Target, the Vibrio type I-F CRISPR-associated endoribonuclease Cas6/Csy4: MKPRFYLDIYVPGSASVVKKVLGKVVRIVHGHLSSNDISSISVGFPKYYESIHPEKSTLGNSLRIVGDKFELNMLSKSPSLFGMEEDFSIEVGKIKEVPESEVIEVIFTRDRSIEKKFKFGYENRVETNSVPFPPYVMLASKSMKTSFPLHVKMKPAEARKDGSYSMYGMSVEGSTFPLF

Starting design, a 72-residue minibinder: MLSEEMREFIRELRQYLNDEQRARLDRAMQGSQEELLEVLLELIVEARREGALTHEQFVYFHDELKRIARAQ

Folding the sequences together gives this model.
Amino acid sequence: MKPRFYLDIYVPGSASVVKKVLGKVVRIVHGHLSSNDISSISVGFPKYYESIHPEKSTLGNSLRIVGDKFELNMLSKSPSLFGMEEDFSIEVGKIKEVPESEVIEVIFTRDRSIEKKFKFGYENRVETNSVPFPPYVMLASKSMKTSFPLHVKMKPAEARKDGSYSMYGMSVEGSTFPLF
Amino acid sequence: MLSEEMREFIRELRQYLNDEQRARLDRAMQGSQEELLEVLLELIVEARREGALTHEQFVYFHDELKRIARAQ
């Protein structure tokens, strides 16, 4: 199997600050993937935690980007991430090879089920709080001057599966992400 | 193998580099294309951090390098 490369972006601060800044980083990564039509980059969250208590669910304070060295170099050295380092003290890690062992393969997807509940007029009931609530970040749209949530689900995979990823780095057809 | 576009890019960027950075660039030009790309990206960021490049120049050099590298 071909070696995979990754970089981690660490976001310092309180939980609320981390969530806001992480959203900005996700938006920058999305913009890069979209404008360059990149489908080979996976985005995931090593510290992902989903809880039945919505306030405890989190994407964590780290974002991991997985792909080939060329694309990771272009992204990691981009003016947009340089500005984030200056403005928000994020830490853009060095590009490293994904380990060959002690890696758990998972699948990150966008969860749209919450959007369906609101769209079809389902009430936010107490039972919603008894089912795991996926963590999210708020993404801003410059063209629309609006914000929307990106809810993320993580599920187990049996083995590494290479493939395509969305313009948010989310899995397409079960392509996996290395958790370690 | 350096294309004419890449040679022109390097000549333009070199104007903003100090002697140490130019030496690193010269060594990278003798290496692989992947090594050269990595060094060029590092040098662009360093030049911006040092104030040798404006923000607009940073965007220009980054975008140009990306375009040239993808055309290969």

The site is largely helical. The target presents nonpolar Phe70, Met74, Pro79 and Phe82, together with polar or charged Asn36, Lys69, Glu71, Asn73 and Lys77, and the binder meets them with its third and fourth helices. All structures and binding effects described here are computed, not measured.

## Round 1: position 42

Swapping binder glutamate 42 to lysine reduces predicted binding. Either side chain only grazes target Lys77 from helix 3, but the swap puts like charges near each other, a plausible cost. Binder His62 also loses its hydrogen bond to the Lys77 backbone. The starting sequence remains the working design.

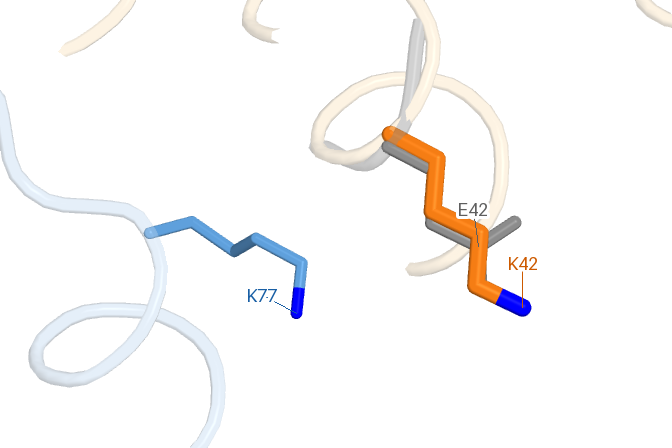
Glutamate 42 (gray, old) to lysine (orange, new), with target Lys77 (blue). The close-ups each come from a single predicted structure, whose polar contacts are dashed; a bond that most other predictions lack is treated as absent in the text.

## Round 2: position 58

Phenylalanine 58 to methionine, in helix 4, ranks better and enters the working design. Both residues lie against target Pro79 and Phe82, and binder His62 again loses its bond to the backbone of target Lys77. The contacts do not explain the gain, though flexible methionine may fit this nonpolar patch more easily.

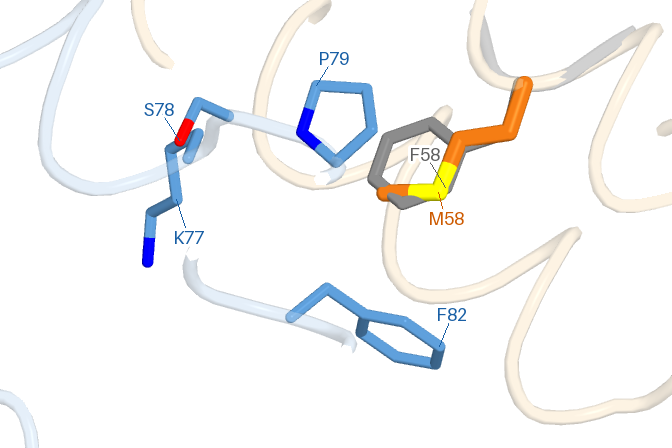
Phenylalanine 58 to methionine, with target Pro79 and Phe82.

## Round 3: positions 49 and 70

Arginine 49 to tryptophan with arginine 70 to leucine is strongly disfavored by the calculation and is dropped. Beforehand, binder Arg49 rests on target Phe82, while Arg70 touches target Asn36 and Phe70 and forms a salt bridge with Glu71. Leucine cannot make that bridge, but the variant has no reliable placement, and neither swap can be blamed alone.

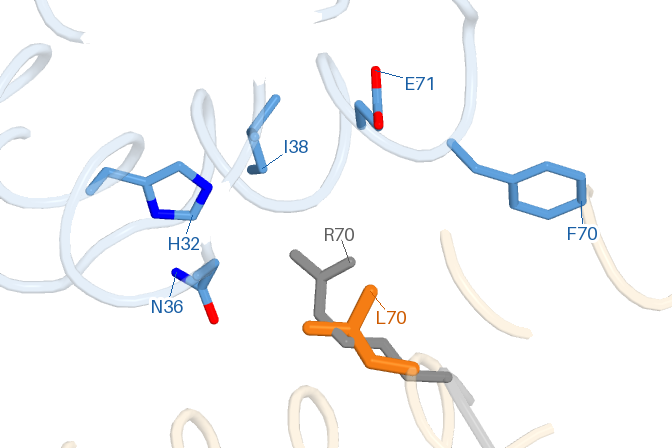
Arginine 70 to leucine, with target Asn36, Phe70 and Glu71.

## Round 4: positions 41 and 69

With leucine 41 to phenylalanine and alanine 69 to glycine, the modelled interface deteriorates sharply, so neither is kept. The ring retains leucine's contacts with target Asn73, Met74 and Lys77 and adds Phe70, which glycine, unlike alanine, scarcely reaches. Other contacts form, while binder Arg70 leaves target Asn36. Crowding by the ring or loosening of helix 4 by glycine could outweigh the additions.

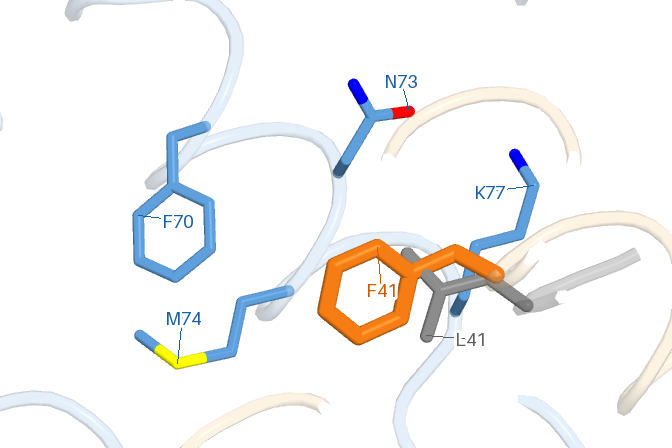
Leucine 41 to phenylalanine, with target Phe70, Asn73, Met74 and Lys77.

## Round 5: position 49

Arginine 49 to tyrosine ranks far worse and is discarded. Arginine reaches from helix 3 to target Phe82, whereas the variant cannot be positioned with confidence. A rigid ring may be a poor substitute for a long, charged chain here, even beside an aromatic partner.

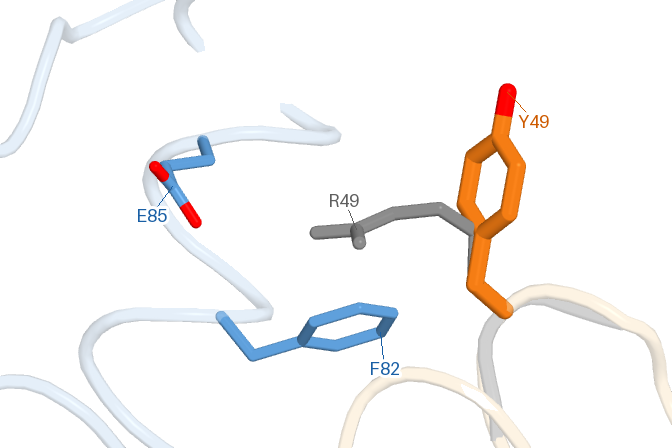
Arginine 49 to tyrosine, overlaid on the earlier design's pose, with target Phe82 and Glu85.

## Round 6: position 45

Predicted affinity is much lower after swapping valine 45 to aspartate, so valine stays. From helix 3 it sits against target Lys77 and Phe82. No dependable pose emerges for the variant; burying a carboxylate beside Phe82 probably costs more than attraction to Lys77 could repay.

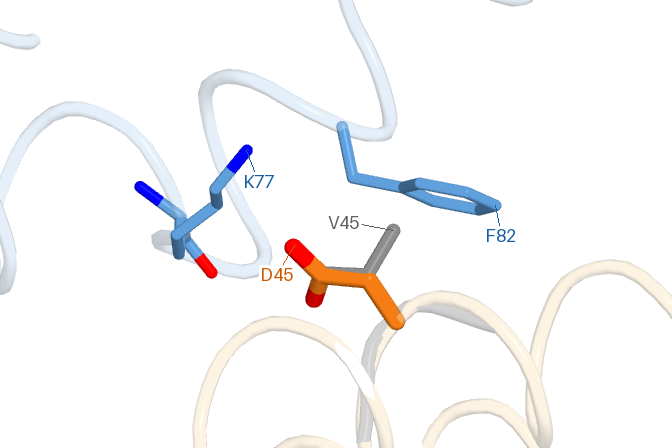
Valine 45 to aspartate, overlaid on the earlier design's pose, with target Lys77 and Phe82.

## Round 7: position 62

Histidine 62 to tyrosine improves predicted binding and joins Met58 in the working design. This helix 4 position keeps its hydrogen bond to the backbone of target Met74 and its packing with Met74, Ser78 and Pro79, and now also lies against Lys77. The larger ring seems to fill more space without sacrificing the polar contact.

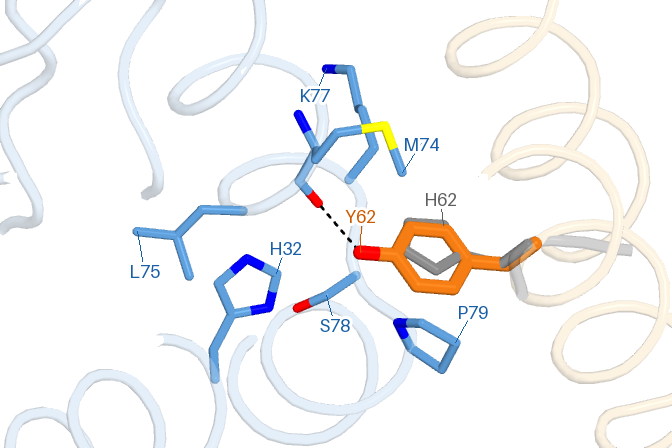
Histidine 62 to tyrosine, with target Met74, Lys77, Ser78 and Pro79.

## Round 8: positions 42 and 59

Glutamate 42 to tryptophan plus valine 59 to leucine ranks worse and is set aside. Glutamate's faint contact with target Lys77 gives way to a tryptophan with no consistent partner, while leucine meets target Pro79 as valine does. The added bulk appears to buy nothing, though the two effects cannot be separated.

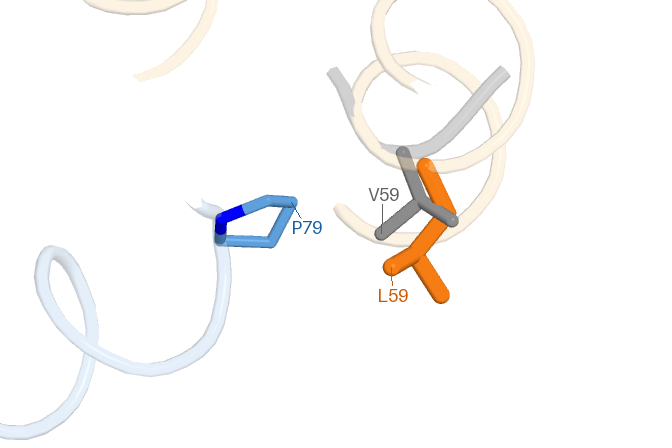
Valine 59 to leucine, with target Pro79.

## Round 9: positions 38 and 41

Combining glutamate 38 to histidine with leucine 41 to glutamine greatly reduces predicted binding, and the working design stands. Binder Glu38 only brushes target Lys69 and Asn73, whereas Leu41 nestles among Asn73, Met74 and Lys77. Losing leucine is thus the likelier cost, but the variant's placement is too uncertain to show this.

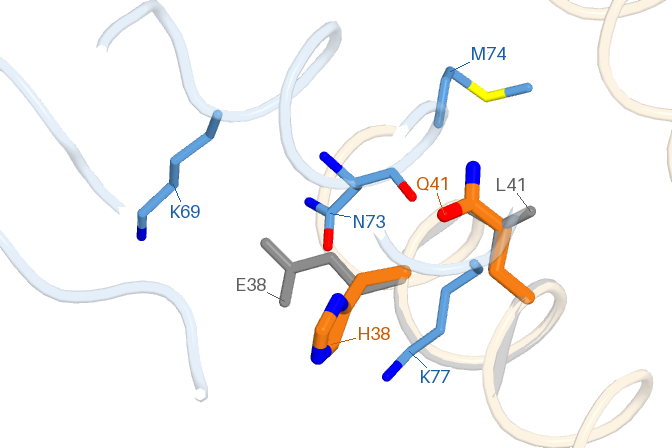
Glutamate 38 to histidine and leucine 41 to glutamine, overlaid on the earlier design's pose, with target Lys69, Asn73, Met74 and Lys77.

## Round 10: position 49

Arginine 49 to tyrosine, now alongside binder Tyr62, is disfavored by the calculation and not retained. In this background arginine both contacts target Phe82 and forms a salt bridge with Glu85. Tyrosine loses the bridge and hardly meets Phe82, suggesting that charge and reach both matter.

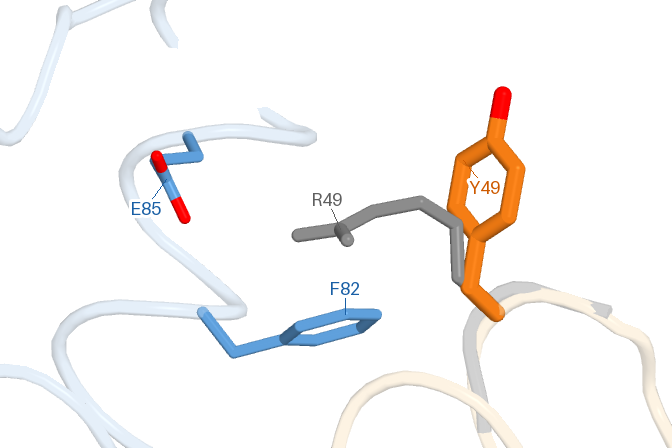
Arginine 49 to tyrosine, with target Phe82 and Glu85.

## Round 11: positions 34 and 49

Pairing glutamate 34 to tyrosine with arginine 49 to tyrosine lowers predicted affinity; neither goes forward. Binder Tyr34 touches target Lys69 and Asn73, and Tyr49 touches target Phe82, but the salt bridges to Lys69 and Glu85 are gone. The new packing apparently fails to offset the cost of Tyr49.

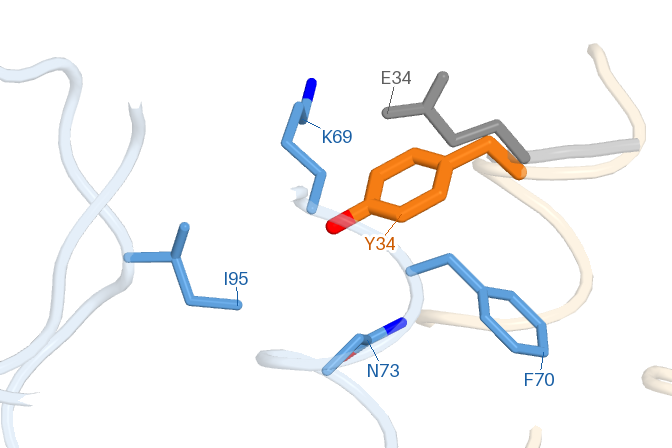
Glutamate 34 to tyrosine, with target Lys69, Phe70 and Asn73.

## Round 12: position 41

Leucine 41 to tyrosine makes the modelled interface deteriorate severely and is rejected. Tyrosine holds target Met74 and Lys77 but loses Asn73. Binder Ala69 and Arg70 also part from target Phe70, and binder Glu34 loses its bridge to target Lys69. These wider losses suggest that the ring shifts the binder on the site.

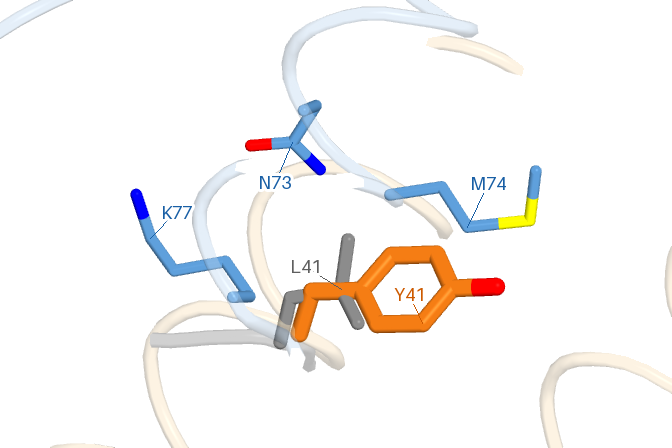
Leucine 41 to tyrosine, with target Asn73, Met74 and Lys77.

## Round 13: positions 58 and 70

Methionine 58 to alanine with arginine 70 to glutamine ranks far worse, leaving the working design as it is. Alanine loses target Phe82 and scarcely reaches Pro79. Glutamine gives up the bridge to target Glu71 and only skims Asn36 and Phe70. Either loss along helix 4 could contribute.

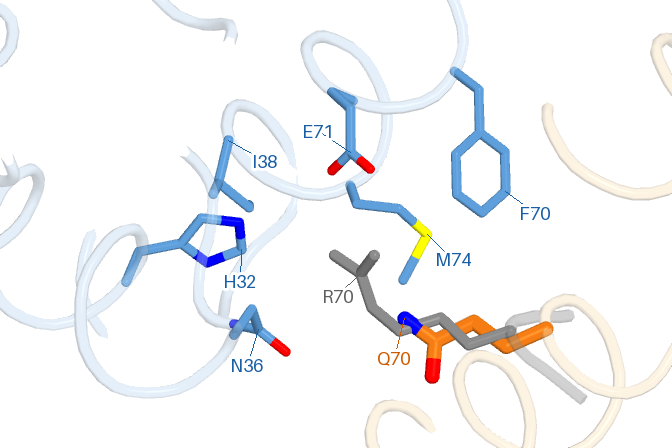
Arginine 70 to glutamine, with target Asn36, Phe70 and Glu71.

## Round 14: position 34

Glutamate 34 to aspartate leaves predicted binding essentially unchanged and is not adopted. The shorter acid loses both the packing and the salt bridge with target Lys69, which implies that this helix 3 charge pair contributes little.

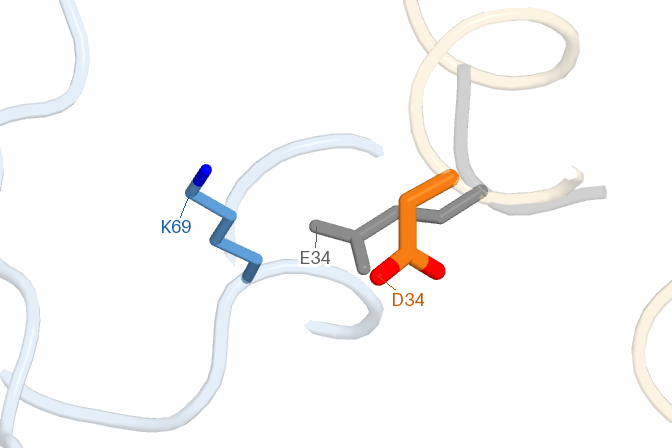
Glutamate 34 to aspartate, with target Lys69.

## Round 15: position 41

On its own, leucine 41 to glutamine gives much lower predicted affinity, and leucine is kept. Glutamine still meets target Asn73 and Lys77 but loses Met74, and binder Leu37 leaves target Phe70. A new salt bridge from binder Glu38 to target Lys69 seems unable to replace this hydrophobic packing.

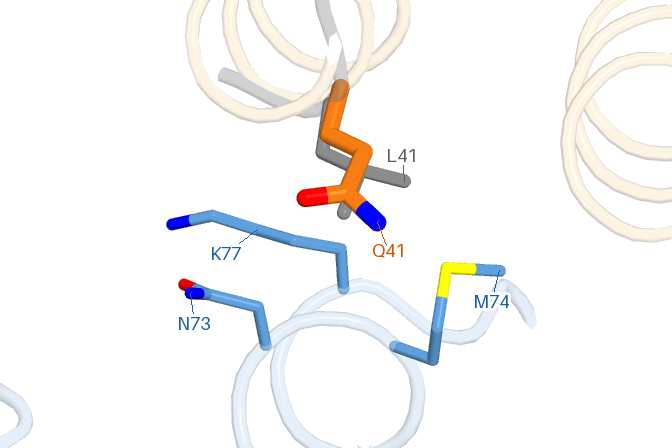
Leucine 41 to glutamine, with target Asn73, Met74 and Lys77.

## Round 16: positions 34 and 66

Glutamate 34 to leucine with lysine 66 to asparagine is favored by the calculation, and both enter the working design. Leucine lies against target Lys69 without the salt bridge. Asparagine preserves lysine's hydrogen bond to target Asn36 and contact with Met74, while binder Arg70 gains a hydrogen bond to Asn36. The shorter residue 66 may make room for that bond, but neither swap can be credited separately.

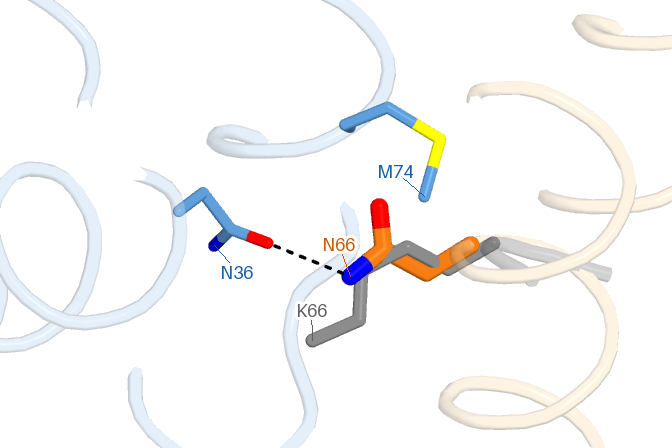
Lysine 66 to asparagine, with target Asn36 and Met74.

## Round 17: position 59

Valine 59 to phenylalanine ranks about the same, so valine remains. Both contact target Pro79 from helix 4, and the larger ring finds no further partner, which may be why it adds nothing.

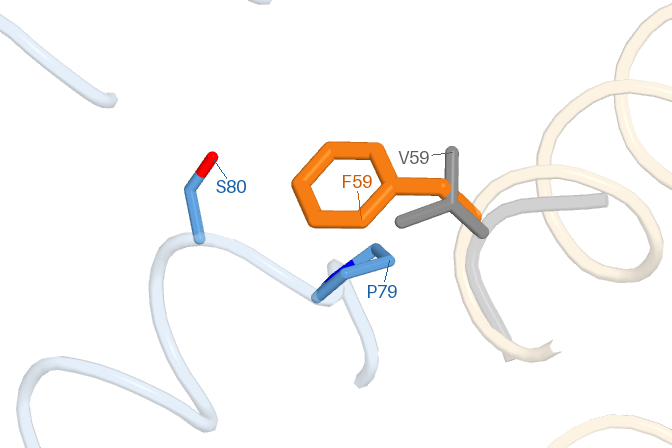
Valine 59 to phenylalanine, with target Pro79 and Ser80.

## The resulting design

The best design overall comes from round 16: MLSEEMREFIRELRQYLNDEQRARLDRAMQGSQLELLEVLLELIVEARREGALTHEQMVYFYDELNRIARAQ

It carries Leu34, Met58, Tyr62 and Asn66, ranks far better than the start, and has a confidently predicted interface.

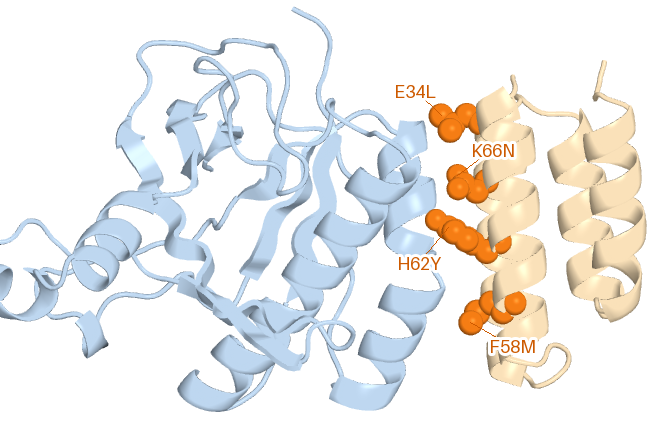
The whole final complex, with the target pale blue, the binder pale orange and side chains that differ from the start as orange spheres.

Against this target, the predictions favor a closely fitted nonpolar core. On binder helix 3, that means Leu37 against target Phe70 and Met74, Leu41 among target Asn73, Met74 and Lys77, and Val45 against target Lys77 and Phe82. On helix 4, they favor flexible Met58 over target Pro79 and Phe82, and Tyr62, which combines ring packing with a hydrogen bond to the target backbone.

Around this core, the best model places binder Arg48 and Arg49 on target Phe82, uses binder Asn66 and Arg70 to hydrogen-bond with target Asn36, and pairs Arg70 with target Glu71. Binder positions 34 and 59 appear more tolerant. The calculations disfavor aromatic or polar replacements for binder Leu41, aspartate at 45, tyrosine at 49 and lysine at 42. Shrinking residue 58 or 69 and replacing Arg70 also look risky, although that evidence comes only from paired swaps.